# Substitutions in a nanobody designed against CutA

The starting design was a 113-residue nanobody (VHH) that lay across two helical stretches of the divalent-cation tolerance protein CutA from Prosthecochloris, using both its CDR loops and its framework.

Target sequence: MIERKDDICILQTTVPDESMAETITRAVLEDHLAACVHLSPVKSRYLWKGEISRDDELLLCMKTTMAAVDELERVIRGLHPYEVPEILVLPVAGGSEDYIAWVEGCISGRR

Starting nanobody: EVQLVESGGGVVQPGGSLRLSCVASRITLSGYVVAWYRQTPGNQRDWLATIISSGSTYYADSVKGRFTVSRDNAKNTVYLQMNSLRPEDTALYYCRDIDDDYWGQGTLVTVSS

A model of the two together, with the target as the first chain:
Amino acid sequence: MIERKDDICILQTTVPDESMAETITRAVLEDHLAACVHLSPVKSRYLWKGEISRDDELLLCMKTTMAAVDELERVIRGLHPYEVPEILVLPVAGGSEDYIAWVEGCISGRR
Amino acid sequence: EVQLVESGGGVVQPGGSLRLSCVASRITLSGYVVAWYRQTPGNQRDWLATIISSGSTYYADSVKGRFTVSRDNAKNTVYLQMNSLRPEDTALYYCRDIDDDYWGQGTLVTVSS
């Protein structure tokens, strides 16, 4: 059964290398700001100074709650190597009941 | 107006130590995310160390084991203790209030042989 829940969200950011990914991942998991971090290699294309730039990066997708996401964002900005990092928050329309409870349990008590 | 003021920079021999201070006016840094960066001429600021709201600390690989960030809430101050300094640590050092996105003016550290 999919439970509708507006407390849960995914925070996305990209980092240039695995060393930064591991630092951010450890920080957010150890301080209970995210329940899970998915790491995916990505090939980025974007406009910069009138040209298409190309980078190889790592995408971090973090399962968290709306209550924790502001602190999560601050921690990521404090560790992130980019001056203007990609930080996007994706609302979660719903999920399996046990998984949502697990995410909330990982994070609760930190607030 | 919020201001961050770094101090404690100076000239030191290789292997020496310095403690930098970052003092805020008009805000309380307690519970804030505060980070230290350094910059050499012609380059971007490099991230060094961060103390987060919980008090946990994180470090760039280049300074891990040599630098320590800490916070003294009674003095509204964040410190960067720098040990085993090397000539490549010569730079302008900045603190940054991540919560409000303010930077200090910087304090110069010179490690000369």

The structures here were modeled, so every effect on binding is a prediction and none was measured. Residues are numbered sequentially along each chain, not by an antibody scheme.

In the middle of the interface, the binder's Trp47, Thr50 and Tyr58 gathered around target Leu79, with Trp47 and Thr50 hydrogen bonding to the backbone of target Gly78. In CDR2, Ser53 hydrogen bonded to target Glu71, and Ser54 and Ser56 to target Asp31. CDR3 lay against target Arg74 and Arg77.

Each variant was made from the best design so far, called the parent, and compared with it.

## 1. Ser54Lys

Ser54 in CDR2 hydrogen bonded to target Asp31. Replacing it with lysine was computed to be unfavorable, and the parent stayed. The lysine only grazed Asp31 despite their opposite charges, which suggests that a short hydroxyl was better placed than an amine on a long, flexible chain.

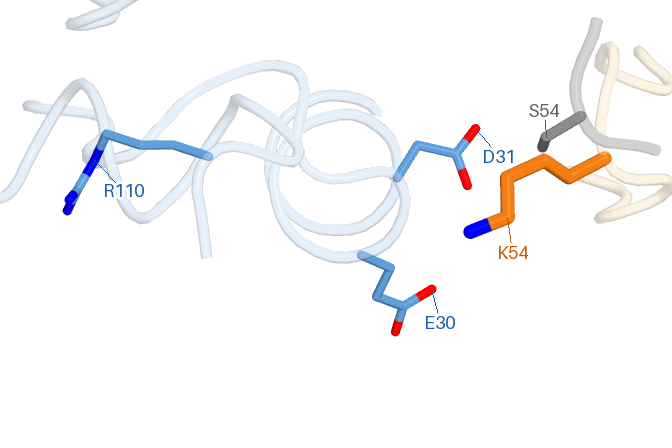
Ser54Lys, with the old side chain in gray, the new one in orange, and target Glu30, Asp31 and Arg110 in blue. The close-ups each come from a single predicted structure, whose polar contacts are dashed; the text counts only contacts that most of the models share.

## 2. Tyr58Phe

Tyr58 in CDR2 rested against target Ala27 and Leu79. Removing its hydroxyl left predicted binding about the same, so tyrosine was retained. Phenylalanine kept those contacts and added target Thr23, while binder Ile52 lost touch with target Asp31. In this parent, the ring seemed to be enough.

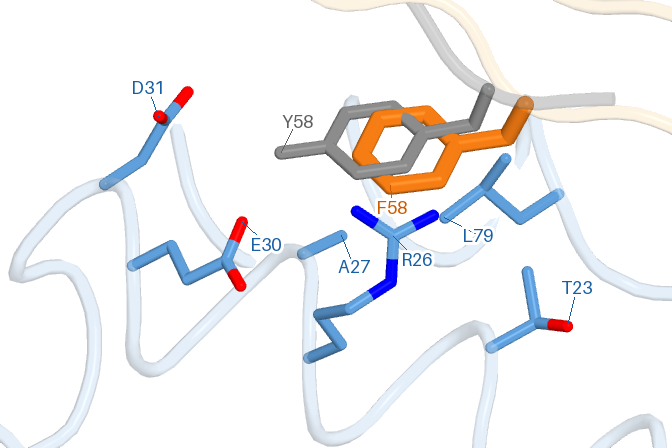
Tyr58Phe among target Thr23, Ala27, Glu30, Asp31 and Leu79.

## 3. Tyr32Arg

Tyr32 in CDR1 had no lasting contact with the target. The arginine variant was a better predicted binder and became the parent. Arg32 made no lasting contact either, although binder Tyr58 gained packing against target Thr23. The contacts do not really explain the gain, which may have been indirect.

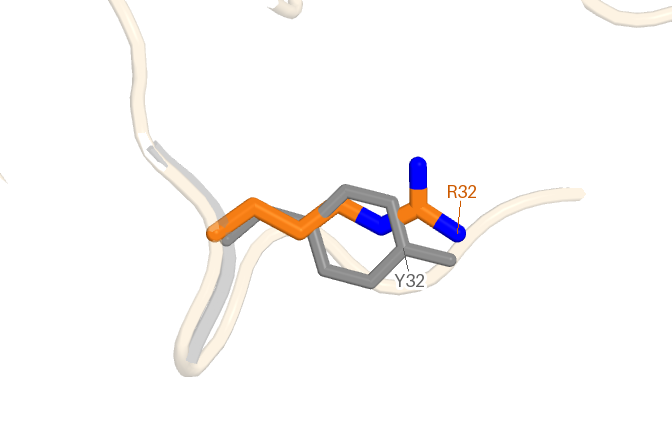
Tyr32Arg, with no target residue near enough to draw.

## 4. Val33Ile + Ile52Leu + Asp99Asn

Val33 in CDR1 touched target Arg74 and Val75, and Ile52 in CDR2 touched target Asp31 and Val75. Asp99 in CDR3 lay against Arg74 and formed a salt bridge with it. Together the substitutions were expected to help, and all three were carried forward.

Ile33 kept the valine's partners, Leu52 kept only Val75, and Asn99 stayed against Arg74 without the salt bridge. The reshaped aliphatic side chains may have fitted better around Val75, but no single substitution can be credited. In this combination, at least, the salt bridge was dispensable.

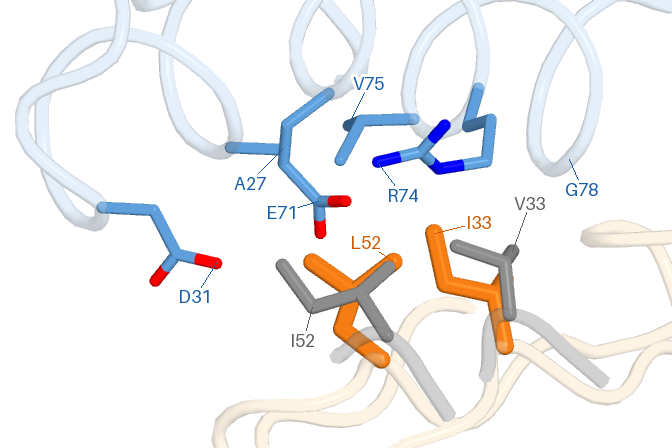
Val33Ile and Ile52Leu near target Asp31, Glu71, Arg74 and Val75.

## 5. Arg96Ala

Arg96 in CDR3 sat close to target Arg77, another positive charge. Trimming it to alanine was expected to hurt, so arginine stayed. Ala96 had no persistent target contact, and binder Ile98 lost its packing against target Arg74. The long side chain may have supported CDR3 in a way that outweighed any repulsion.

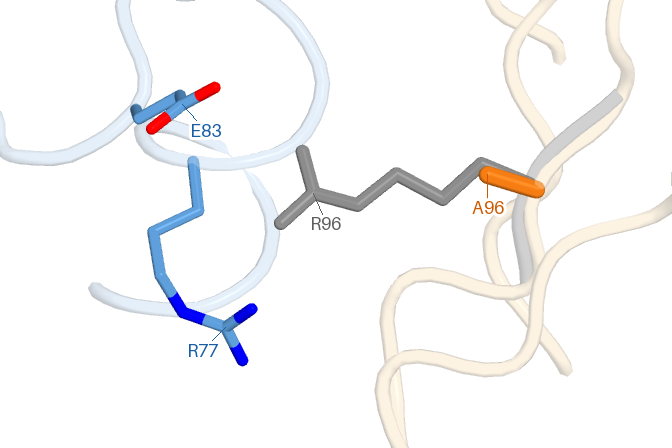
Arg96Ala with target Arg77 and Glu83.

## 6. Ser30Arg

Ser30 in CDR1 did not consistently reach the target. Arginine there was computed to be neutral and was not kept. It found no stable partner either, so adding positive charge to CDR1 did not appear to be useful in itself.

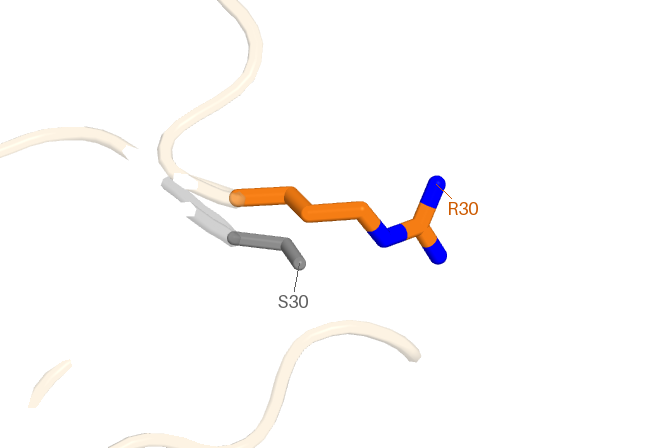
Ser30Arg, with no target residue within drawing range.

## 7. Ile33Tyr

Ile33 in CDR1 lay against target Arg74 and Val75. The tyrosine variant was a far poorer predicted binder and was dropped. It could not be placed reliably on the target, so there were no new contacts to read. A large, rigid ring may be ill suited to a site that had accepted valine and isoleucine.

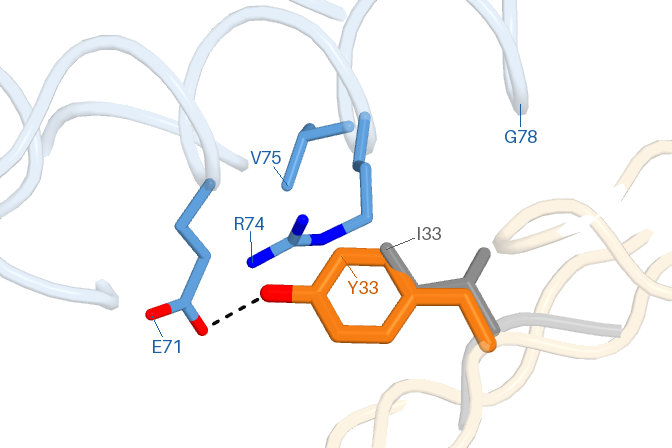
Ile33Tyr beside target Glu71, Arg74, Val75 and Gly78.

## 8. Tyr58Thr

In this parent, Tyr58 touched target Thr23, Ala27 and Leu79 and also hydrogen bonded to target Glu30. Threonine was computed to be strongly unfavorable, leaving the parent unchanged.

The nanobody shifted, with Thr58 meeting target Glu22 and Thr23 and hydrogen bonding to the latter. Binder Leu52 gained target Arg26 and Ala27, but Ile33 lost target Arg74, and Trp47 lost its hold on target Gly78 and Leu79. The ring probably helped set the binder's position across the helices, which a short side chain could not do.

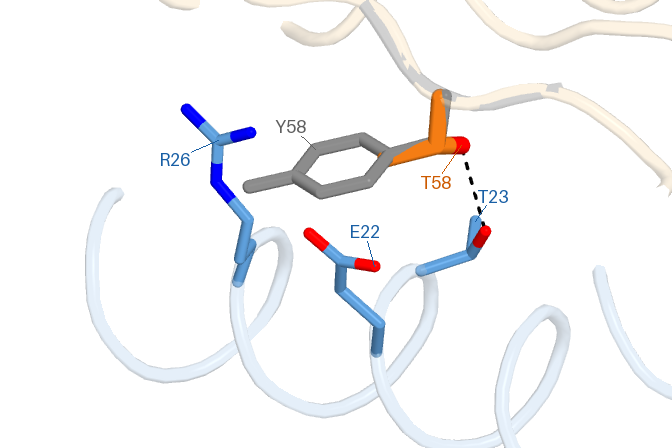
Tyr58Thr near target Glu22, Thr23 and Arg26, with the old binder laid onto the new pose.

## 9. Ser54Val

The hydroxyl of binder Ser54 still bonded to target Asp31. Valine gave a poorer predicted binder and was discarded. Its side chain cannot hydrogen bond, and it scarcely reached Asp31. Lysine and valine differ greatly yet both lost this bond, making that the likely common cause.

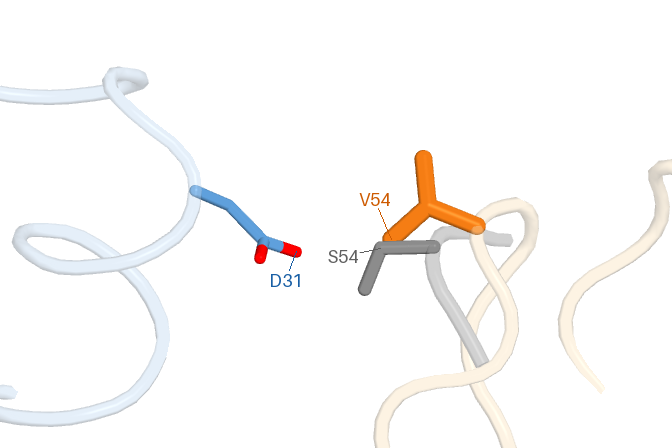
Ser54Val next to target Asp31.

## 10. Thr50Ile

Thr50 in CDR2 sat against target Gly78 and Leu79 and hydrogen bonded to the Gly78 backbone. Isoleucine was computed to be favorable, and this variant became the parent.

Ile50 kept the packing without the bond, and its surroundings rearranged. Framework Tyr37 now bonded to the Gly78 backbone, while Trp47 ceased to. Binder Arg96 gained a hydrogen bond to the backbone of target Arg77, Leu52 reached target Asp31, and Tyr58 let go of target Thr23 and Leu79. Glycine leaves an open spot on a helix surface, and a larger nonpolar side chain plausibly covered it better while Tyr37 satisfied the backbone.

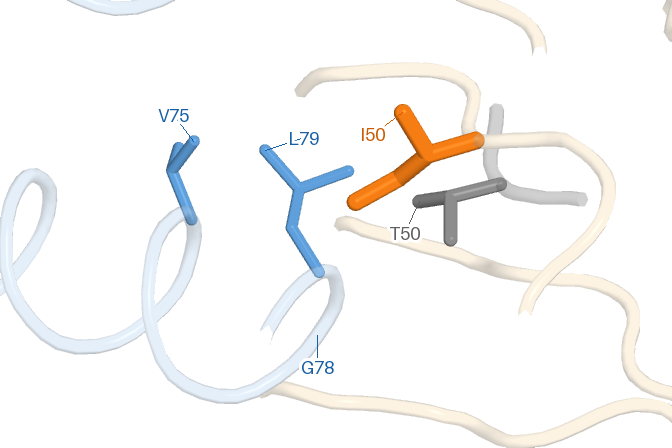
Thr50Ile with target Val75, Gly78 and Leu79.

## 11. Tyr58Thr + Arg96Gln + Ile98Val

Binder Tyr58 touched target Ala27 and bonded to Glu30, while binder Arg96 bonded to the backbone of target Arg77. Ile98 in CDR3 lay against target Arg74 and Gly78, and its own backbone bonded to Arg77. The combination was expected to hurt badly and was not adopted.

No dependable binding arrangement emerged. Tyr58Thr had been strongly unfavorable alone in an earlier parent and may have sufficed here, but this variant could not separate the three effects.

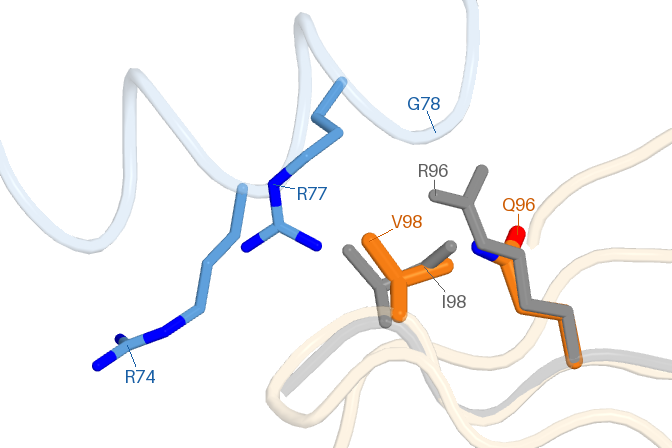
Ile98Val and Arg96Gln near target Arg74, Arg77 and Gly78, with the variant laid onto the parent's pose.

## 12. Arg96Gln

Binder Arg96, bonded to the backbone of target Arg77 and close to its charge, was now changed alone. Glutamine made a much poorer predicted binder, so the parent stood.

Gln96 only brushed target Arg74, and the nanobody moved. New contacts formed, including binder Leu52 with target Ala27, but Ile33 lost target Arg74, Tyr37 lost its bond to target Gly78, and Trp47 left target Thr23. Glutamine can donate hydrogen bonds, but it probably lacked the reach to stand in for arginine.

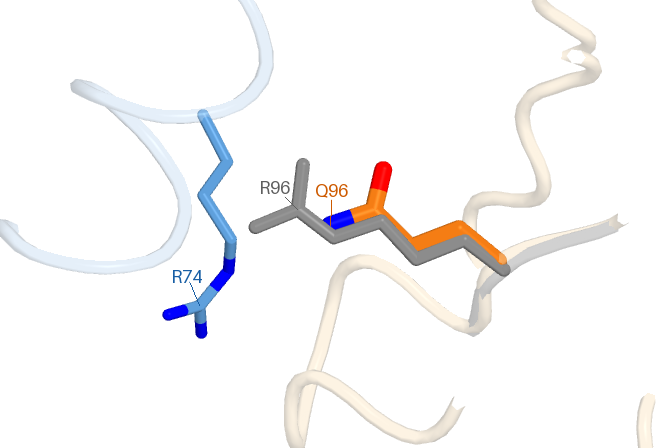
Arg96Gln near target Arg74, with the old binder laid onto the new pose.

## 13. Arg96Phe

The same CDR3 arginine, with its bond to the backbone of target Arg77, was swapped for phenylalanine. This was computed to be highly unfavorable and was set aside. The variant had no trustworthy placement on the target. Bulk alone apparently could not replace a long, flexible side chain with a charged, hydrogen-bonding tip.

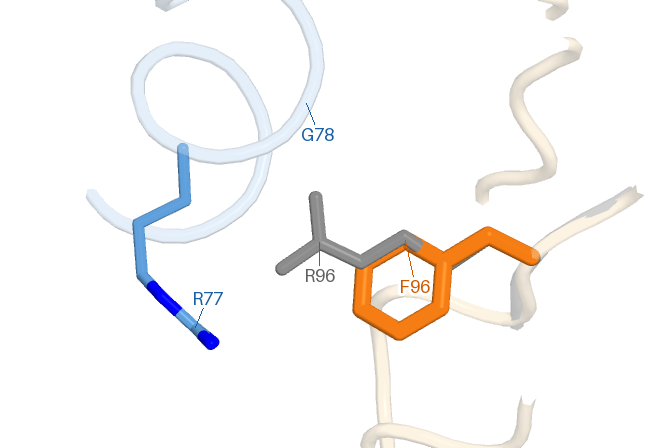
Arg96Phe beside target Arg77 and Gly78.

## 14. Ile50Arg

Binder Ile50 covered target Gly78 and Leu79. Arginine in its place was expected to hurt severely, and isoleucine remained. The modeled complex did not settle into a reliable arrangement. Threonine and isoleucine are both compact, whereas arginine would probably crowd this central spot and bury a charge against a largely nonpolar surface.

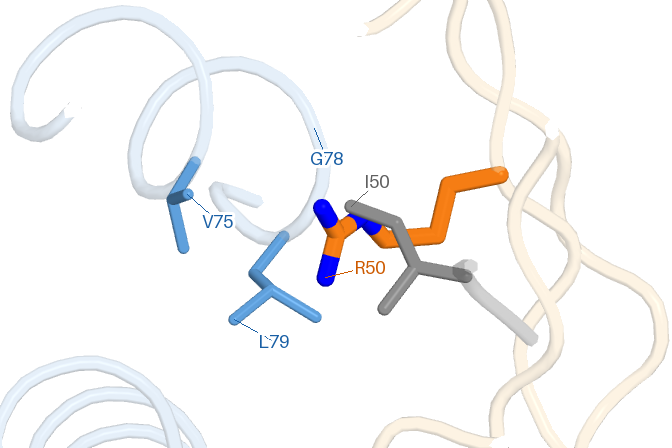
Ile50Arg with target Val75, Gly78 and Leu79.

## 15. Tyr58Glu

Binder Tyr58 rested on target Ala27 and hydrogen bonded to Glu30. With glutamate there, the nanobody was a far poorer predicted binder, and the change was rejected. Its position on the target was too uncertain to interpret. Glutamate removed the ring and would have brought negative charge near target Glu30 and Asp31, and either effect could have contributed.

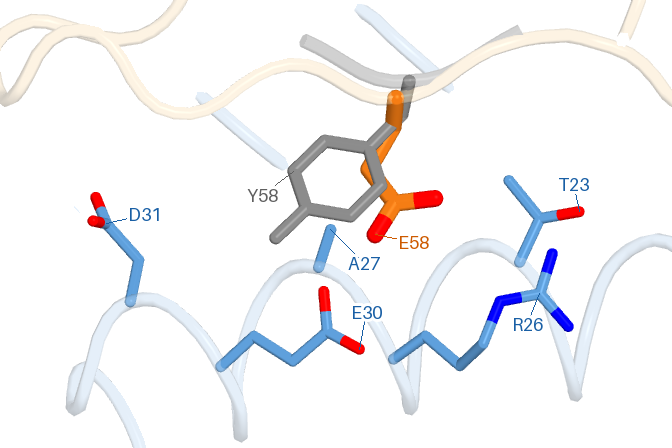
Tyr58Glu among target Thr23, Arg26, Ala27, Glu30 and Asp31.

## 16. Ile33Tyr

This substitution was repeated in the parent carrying Ile50, where Ile33 still touched target Arg74 and Val75. It was again computed to be strongly unfavorable and was not kept.

This time the contacts could be read. Tyr33 retained those partners and added packing and a hydrogen bond to target Glu71, while binder Tyr58 switched its bond from target Glu30 to Asp31. The local gains do not explain the result, though the switch hints that the ring disturbed the fit elsewhere. Extra contacts need not mean stronger predicted binding.

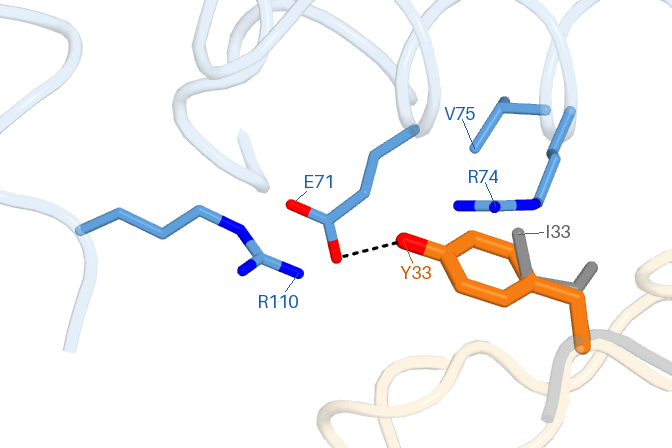
Ile33Tyr with target Glu71, Arg74, Val75 and Arg110.

## 17. Tyr58Phe

Phenylalanine was also tried again, now with binder Tyr58 touching target Ala27 and bonded to Glu30. Here it was expected to hurt, so tyrosine stayed.

Phe58 lay against target Arg26 and Ala27 but could not bond to Glu30, and binder Arg96 lost its bond to the backbone of target Arg77. The starting design had no Glu30 bond to lose, which may be why the same substitution was neutral in variant 2.

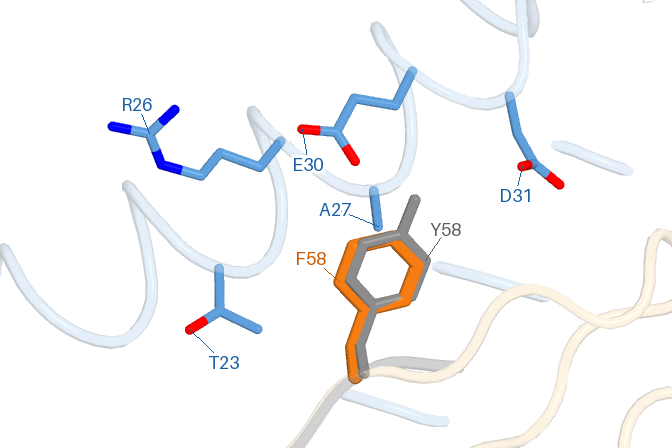
Tyr58Phe near target Arg26, Ala27 and Glu30.

## 18. Tyr58Val

Valine next replaced the CDR2 tyrosine that spanned target Ala27 and Glu30. The result was a much poorer predicted binder, and the parent was retained. Val58 still touched Ala27, but the Glu30 bond was gone, as was the bond from binder Arg96 to target Arg77. Phenylalanine had lost the same bonds at a smaller cost, suggesting that the ring mattered in its own right.

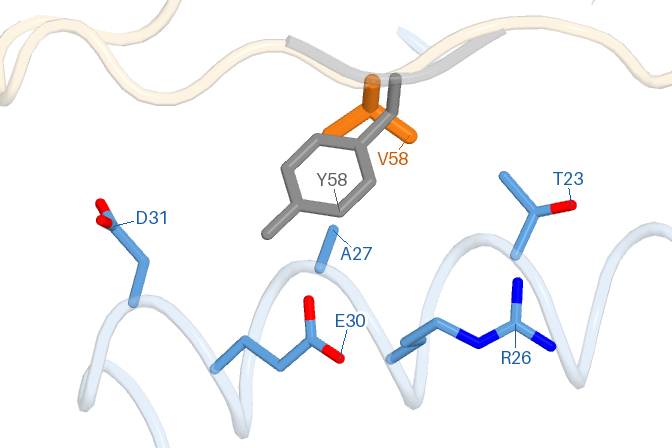
Tyr58Val among target Thr23, Arg26, Ala27, Glu30 and Asp31.

## 19. Asp101His

Asp101 in CDR3 made only marginal contact with target Arg77. Histidine was computed to be unfavorable and was not carried forward. It packed against Arg77, but binder Arg96 lost its bond to that residue's backbone. The aspartate's negative charge may have made it easier for the two arginines to sit close together.

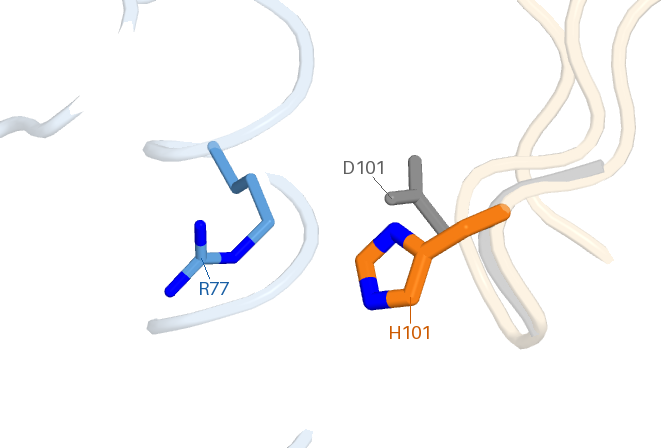
Asp101His next to target Arg77.

## The best design and what this target wants

The best design was variant 10, which carried Tyr32Arg + Val33Ile + Thr50Ile + Ile52Leu + Asp99Asn. It was a far better predicted binder than the starting design, and its interface was modeled with confidence.

Final nanobody: EVQLVESGGGVVQPGGSLRLSCVASRITLSGRIVAWYRQTPGNQRDWLAIILSSGSTYYADSVKGRFTVSRDNAKNTVYLQMNSLRPEDTALYYCRDINDDYWGQGTLVTVSS

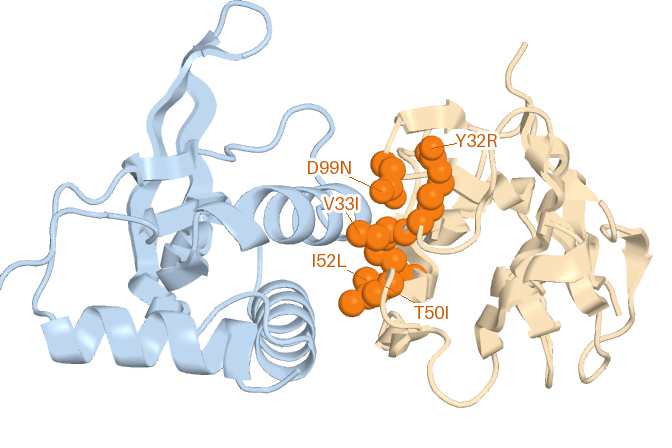
The final complex, with the target in pale blue, the binder in pale orange, and side chains that differ from the start as orange spheres.

Against the target helix bearing Arg74, Val75, Gly78 and Leu79, the predictions favored medium-sized aliphatic side chains, supplied by the binder's Ile33, Ile50, Leu52 and Ile98. Of these, only Ile50 was isolated as an improvement. Framework Trp47 and Tyr37 completed this patch but were never varied. Arginine was also favored over tyrosine at binder position 32, for no clear structural reason.

Around that core, the predictions favored well-placed hydrogen bond donors: a small serine at binder position 54 for target Asp31, tyrosine at 58 with both ring and hydroxyl for target Ala27 and Glu30, and arginine at 96 for the backbone of target Arg77. Aspartate was preferred to histidine at binder position 101.

They disfavored tyrosine at binder position 33, arginine at 50, lysine or valine at 54, and every nonaromatic residue tried at 58. They also went against each replacement of Arg96, even though it sat beside a like charge on the target.